Researcher: The target is a bacterial pyridoxamine 5'-phosphate oxidase N-terminal domain-containing protein: MNEIYDFLKNAGTFYLATVNGNEPEVRPFGAVAVFEGKLYIVTNNKKEVYKQMKENHTIAISGMSKGKWIRVKGQVEEDTRREARVAMMEENTVSLSKMYTVDDNLMTVFKFVNGSGTVYSFTEEPVTFLF

The starting antibody Fv, with heavy (HC) and light (LC) chains each numbered sequentially, is: VH: QVQLQQSGPRLVRPSQTLSLTCAISGDSVSVGFGVWSWIRQSPSRGLEWLGRTQVFGGWGDDYAVSVKSRITVNPDTSRNQFTLQLNSVTPEDTALYYCARSEITDDGSDWIFDYWGQGTLVTVSS VL: QSALTQPASVSGSPGQSITISCTGTSSDVGYGDYVSWYQQHPDKAPKVLLYEVDNRASGVSSRFSGSKSGNTASLTISGLQAEDQADYHCSSATKNGQIVFGGGTKLTVL

Here is the predicted structure of the unmutated complex.
Amino acid sequence: MNEIYDFLKNAGTFYLATVNGNEPEVRPFGAVAVFEGKLYIVTNNKKEVYKQMKENHTIAISGMSKGKWIRVKGQVEEDTRREARVAMMEENTVSLSKMYTVDDNLMTVFKFVNGSGTVYSFTEEPVTFLF
Amino acid sequence: QVQLQQSGPRLVRPSQTLSLTCAISGDSVSVGFGVWSWIRQSPSRGLEWLGRTQVFGGWGDDYAVSVKSRITVNPDTSRNQFTLQLNSVTPEDTALYYCARSEITDDGSDWIFDYWGQGTLVTVSS
Amino acid sequence: QSALTQPASVSGSPGQSITISCTGTSSDVGYGDYVSWYQQHPDKAPKVLLYEVDNRASGVSSRFSGSKSGNTASLTISGLQAEDQADYHCSSATKNGQIVFGGGTKLTVL
């Protein structure tokens, strides 16, 4: 899990895919955090991605860093506790503090409850890490 | 806290290159989620986005159509800053120049400018 | 010259509500929900007030609200206060990945 977090953090921008009925949707994301040993992502409750993840918890992520790339797949659940939002904000203050406050009833965080990430390169065997 | 500190000449002659620097503290030009832009302001044009740079993620640079042939925005990772170069300036390039940061969030875009430099008034005249 | 049209000036008295319009095209304001509003006091850099049409930036009073219909976005300031006297700028992303601003609106509080 820490290896997945480190990769996504160093990539800076990664791409998050959701299921919308029978169709995939994908968009860039930029913030990750670790809280209580789990990987977290952030969005807001007005976004289509929020609605999609509430309806279908299956997501995928891809990202690139330093000539390598990662493929993540797993299940996410919203964590409604204030301390989870605080952890995300504290780790990503520059990115988030102008858009959100932890009590704005807009900011939402999701945690991975299971899944895996595999790191690929052109020169080494793929390595798989579990959540 | 993120701070953007601008520097550069305030007077530039027509046909020369306008060069401005934006130094960053509290964030990294090369690591993280920031997208770094130049925006200028004049009485006749109001605010005008000129261009942006992003070092990572394969996003590349992008420039406003009106200046695309004359502009370059470059990151400098060793000094944690980014620069504006605007070639072949005319008096119509006289403006208050700002550097600004934006953030890529879910659904991906840099349309929100969350941190701004103090501004540098540049006059283009003989 | 500006890509988005705003009134040059608006005025109101303390306690009143005012609305500032921002009109573009289907390629910018009408393209998506990527409209932002900035407040600028004299000799200061702009400060974000609203983003994505109606989301308030952190620390921004609930007196500021936004809306959009078709190619026109609106900023509404209720309970007008002397400190609201400033320039207000709208911006929008375009379908081609550009960013365009309105010409700005000077708000006077009488």

Modeller: Every structure and outcome here comes from comparing computed models of the complex, and none is measured.

Researcher: The first step is HC D107W, replacing an aspartate that forms a salt bridge with target K47. What happens?

Modeller: The variant is predicted to bind far more weakly, and has no reliable pose. Losing the charge, adding a bulky ring, or both may be responsible.

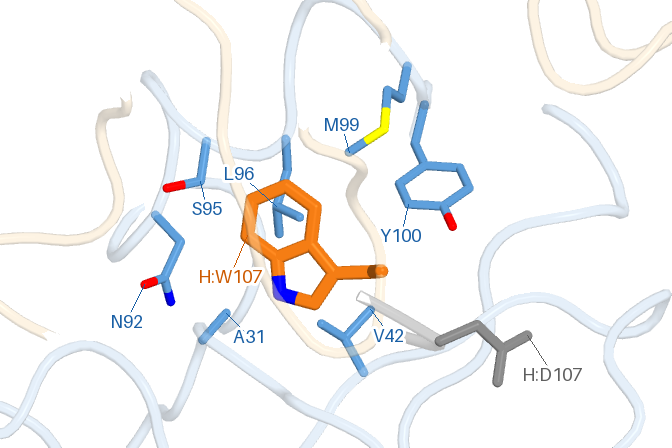
HC D107W overlaid on the earlier pose, with the old side chain gray, the new one orange and target residues, including V42, L96 and M99, blue. Here and below, any dashes link polar atoms that lie close in one sampled model; the discussion ignores those that don't recur across predictions.

Researcher: And HC D106P? That aspartate lies against target F29 and T43 and hydrogen-bonds to the latter.

Modeller: The modelled interface deteriorates sharply, leaving the antibody's placement uncertain. Proline cannot make that side-chain bond and may distort CDR-H3.

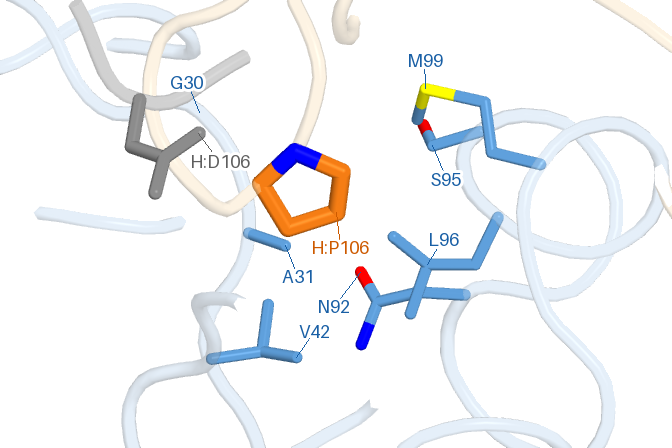
HC D106P overlaid on the earlier pose, near target G30, A31 and S95.

Researcher: HC D27 in CDR-H1 rests on target V94. What does HC D27K do?

Modeller: It is predicted to destabilize the complex greatly, and no dependable pose emerges. A contact with valine does not explain such sensitivity to charge reversal.

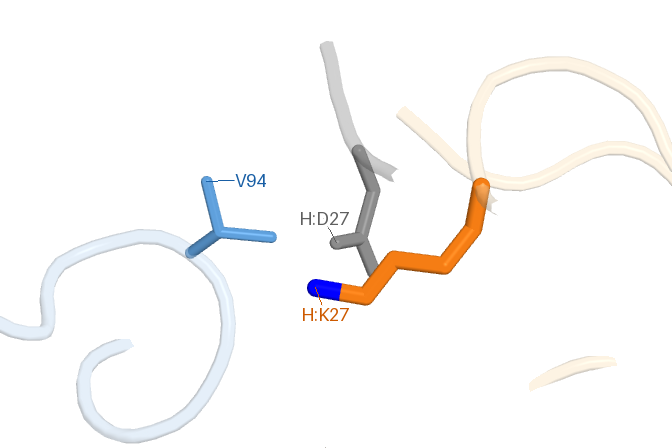
HC D27K beside target V94.

Researcher: HC R101 also touches target V94. How does HC R101V fare?

Modeller: Weaker binding is predicted. Valine finds no lasting contact and the antibody shifts, gaining backbone bonds from HC T105 to target G30 and A31, while HC F33 leaves those residues and HC V2 leaves target V94. The long arginine may help set the binding orientation.

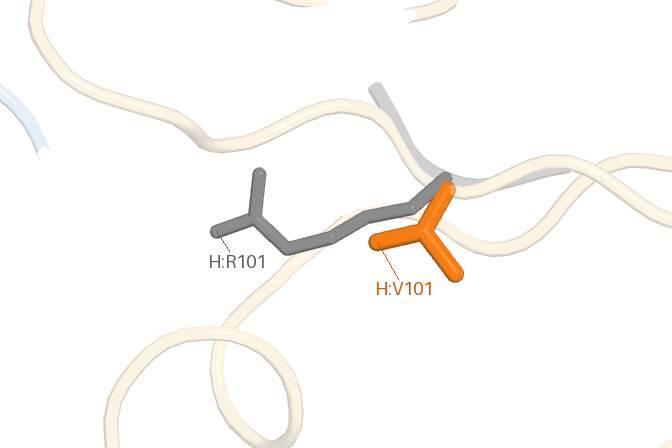
HC R101V, with the old binder overlaid on the new pose.

Researcher: What about HC G26I, where glycine only grazes target V94?

Modeller: Predicted binding is about the same, so the start remains the incumbent. Isoleucine also just brushes that valine, and gains and losses elsewhere may cancel.

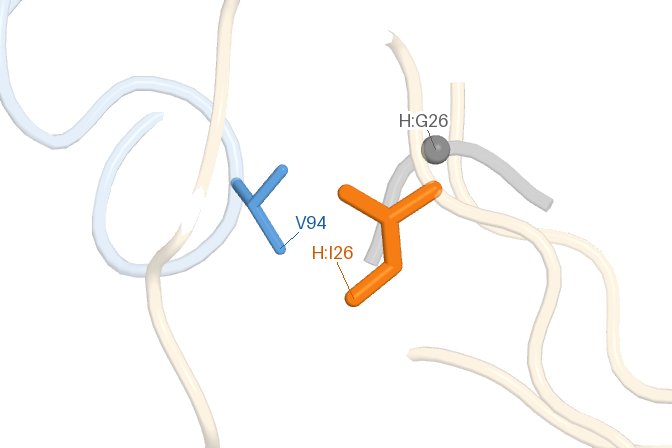
HC G26I near target V94.

Researcher: HC W59 in CDR-H2 sits against target P28. What follows from HC W59Y?

Modeller: The complex is predicted to be much less stable, with no trustworthy pose. Tyrosine may fit this spot poorly, though the contacts cannot show why.

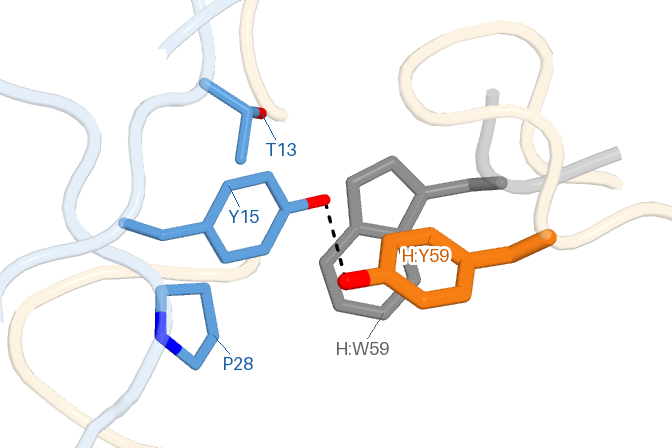
HC W59Y with target T13, Y15 and P28.

Researcher: HC T105 in CDR-H3 makes only glancing contact with target P28 and M99. What does HC T105I give?

Modeller: The modelled interface improves, and this becomes the incumbent. Isoleucine packs against target L96, and its backbone bonds to that of target G30. Elsewhere, HC Q54 gains a hydrogen bond to target T13, and HC I104 meets target P28. A nonpolar side chain probably suits the leucine and helps seat the loop.

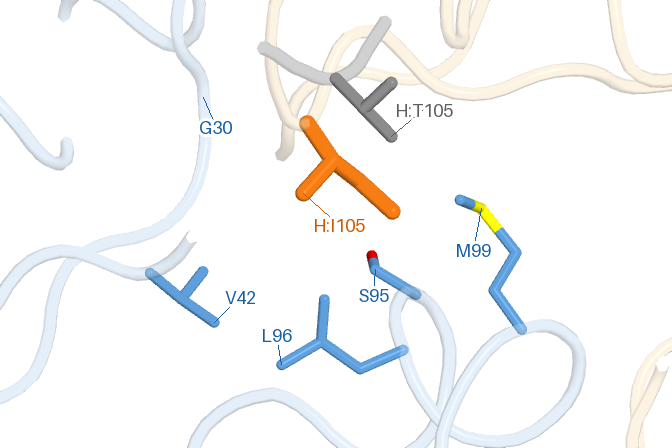
HC T105I among target G30, V42, L96 and M99.

Researcher: On that background, what about HC D114L? The aspartate leans on target K98.

Modeller: This mutation is predicted to stabilize the complex and is carried forward. Leucine touches both target K98 and M99, while HC I112 lets go of the methionine. HC Y115 replaces HC R101 in bonding to the backbone of target V94. Methionine and the hydrocarbon stem of lysine plausibly favor a nonpolar neighbor.

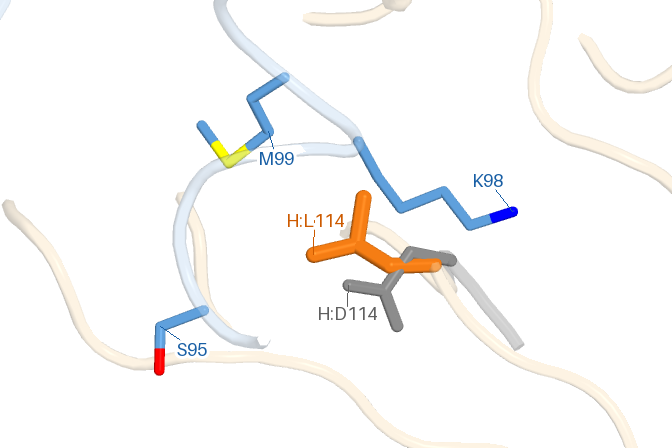
HC D114L with target S95, K98 and M99.

Researcher: The next step pairs LC E52D with LC N55T. The glutamate hydrogen-bonds to target N44 and forms a salt bridge with K47; the asparagine bonds to target K46 and touches L106.

Modeller: The modelled interface holds level, and the incumbent stays. The new residues keep those contacts except the bond to target N44, so these conservative swaps seem to preserve what CDR-L2 needs.

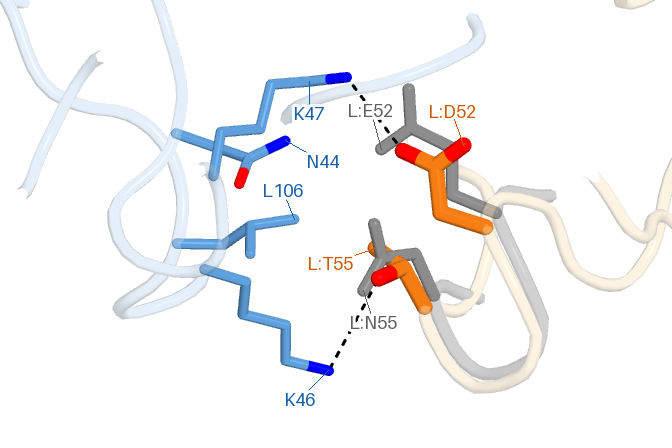
LC E52D and LC N55T with target N44, K46, K47 and L106.

Researcher: What about HC E103F with HC D107E? HC E103 touches and hydrogen-bonds to target S95. In the incumbent, HC D107 lies against target R27 and bonds through its backbone to target P28 and K47.

Modeller: The double mutant is predicted to bind more tightly and takes over as incumbent. Phenylalanine gives up the hydrogen bond but covers target V94 and S95, while glutamate keeps the aspartate's contacts. Added nonpolar packing is a plausible cause, but neither mutation appears alone, so the credit cannot be assigned.

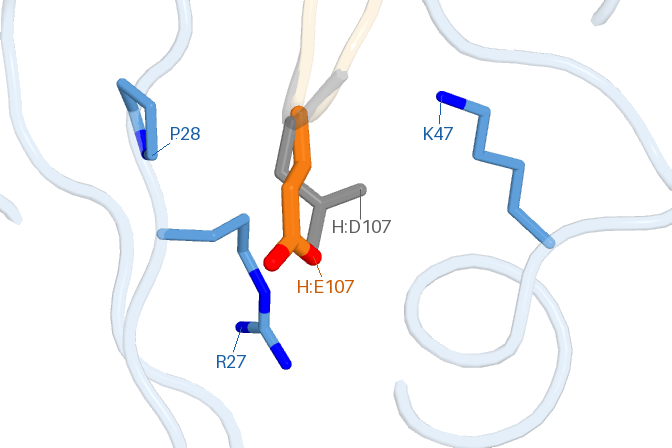
HC D107E with target R27, P28 and K47.

Researcher: HC V55 has no persistent target contact. How does HC V55Y compare?

Modeller: Predicted binding hardly moves, and the mutation is not kept. Tyrosine skims target N10, A11 and T13. HC F56 gains contacts with target T13 and Y15 as HC Q54 and HC W59 lose theirs there, perhaps an even trade.

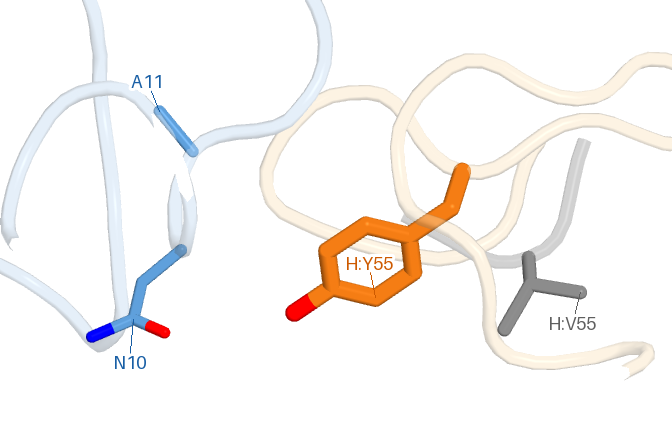
HC V55Y near target N10 and A11.

Researcher: And HC F33Q with HC L114V? The phenylalanine contacts target G30, A31 and S95, and the leucine target K98 and M99.

Modeller: Together they leave predicted stability much as it is, so the incumbent stands. Glutamine touches target G30 and hydrogen-bonds to S95, and valine retains both of leucine's partners. The new bond may offset contacts lost by HC W59 and HC I104, but the separate effects are unknown.

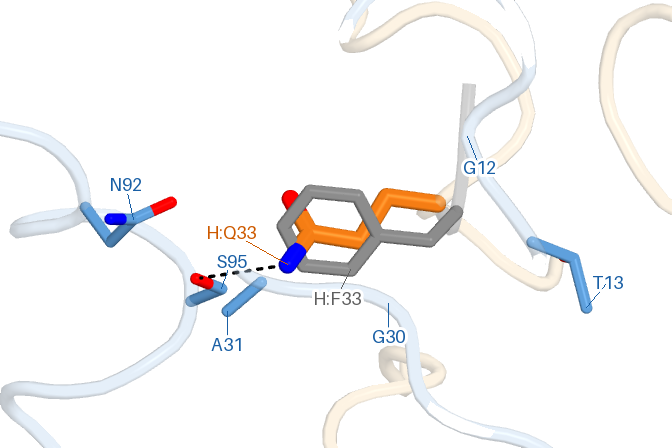
HC F33Q with target G30, A31 and S95.

Researcher: LC S58 rests on target K98, shares a backbone bond with it, and uses its hydroxyl to bond to the backbone of target S97, K98 and Y100. What does LC S58Q do?

Modeller: There is no appreciable change in predicted binding, and serine stays. Glutamine loses the hydroxyl's bonds but keeps the packing and the backbone bond, suggesting that the hydroxyl adds little.

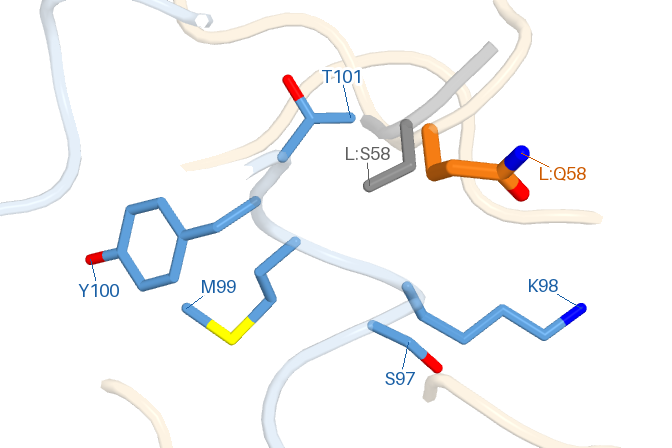
LC S58Q alongside target S97 through T101.

Researcher: HC W59 now touches target T13 and P28 and hydrogen-bonds to Y15. What comes of HC W59F?

Modeller: The modelled interface is about as good, and the incumbent is retained. Phenylalanine holds no consistent target contact, so tryptophan's contacts appear dispensable here. The contrast with tyrosine could reflect its hydroxyl, or a CDR-H3 that now provides more support.

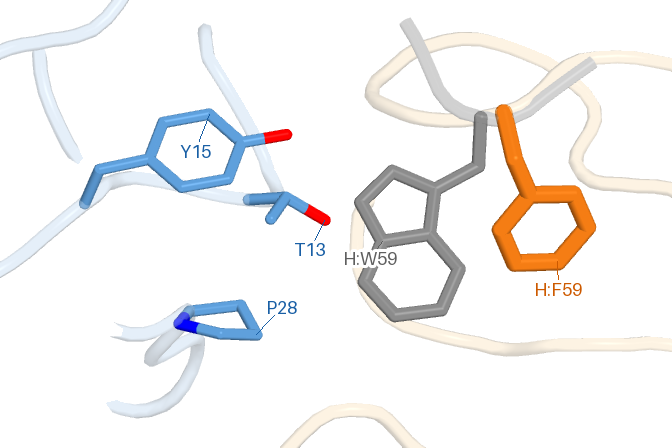
HC W59F with target T13, Y15 and P28.

Researcher: HC F103 covers target V94 and S95. What about HC F103W?

Modeller: It is predicted to bind about equally well and is not adopted. Tryptophan covers the same pair, while HC Y115 loses its hold on target V94. The larger ring seems to offer no net gain.

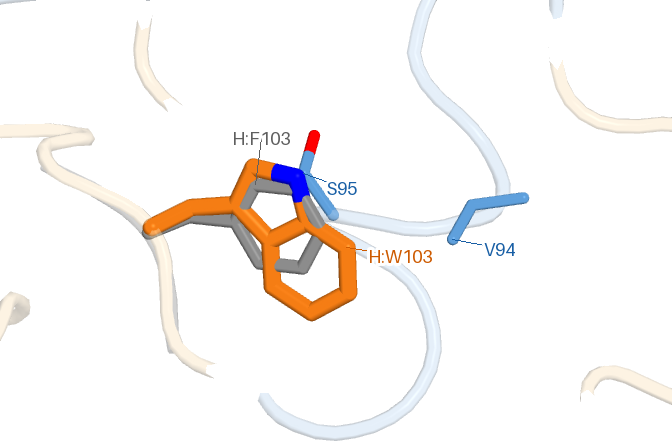
HC F103W with target V94 and S95.

Researcher: Which design comes out best overall?

Modeller: The incumbent carrying HC E103F, T105I, D107E and D114L, which has a confidently modelled interface and is predicted to bind far more tightly than the start: VH: QVQLQQSGPRLVRPSQTLSLTCAISGDSVSVGFGVWSWIRQSPSRGLEWLGRTQVFGGWGDDYAVSVKSRITVNPDTSRNQFTLQLNSVTPEDTALYYCARSFIIDEGSDWIFLYWGQGTLVTVSS VL: QSALTQPASVSGSPGQSITISCTGTSSDVGYGDYVSWYQQHPDKAPKVLLYEVDNRASGVSSRFSGSKSGNTASLTISGLQAEDQADYHCSSATKNGQIVFGGGTKLTVL

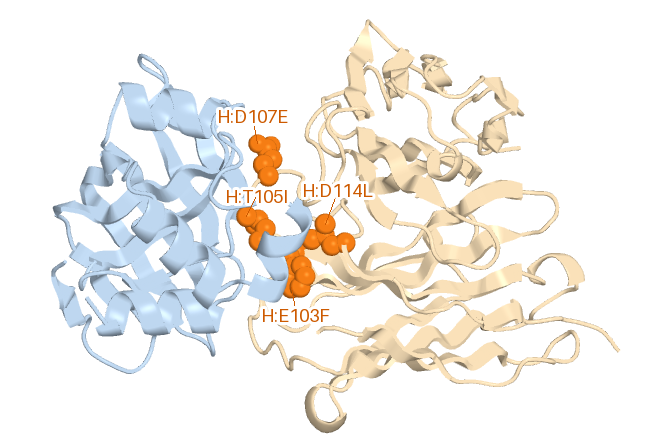
The whole final complex, with the target pale blue, the binder pale orange and side chains that differ from the start as orange spheres.

Researcher: So what does this target want from a binder?

Modeller: The predictions favor a CDR-H3 that sets nonpolar side chains against the target helix spanning V94 to M99. That means isoleucine at HC 105, leucine or perhaps valine at HC 114, and possibly an aromatic ring at HC 103, whose benefit is not isolated. The loop's backbone also bonds to target P28 and G30.

Around target K46 and K47, the models favor acidic partners: HC D106, aspartate or glutamate at HC 107 and LC 52, and LC D54. The light-chain swaps tried are tolerated, while extra bulk at HC 26 or HC 55 brings no clear gain.

The predictions argue against tryptophan at HC 107, proline at HC 106, lysine at HC 27 and valine at HC 101. At HC 59, tryptophan is the safest choice, since tyrosine is costly in the starting design, although phenylalanine is tolerated in the final one.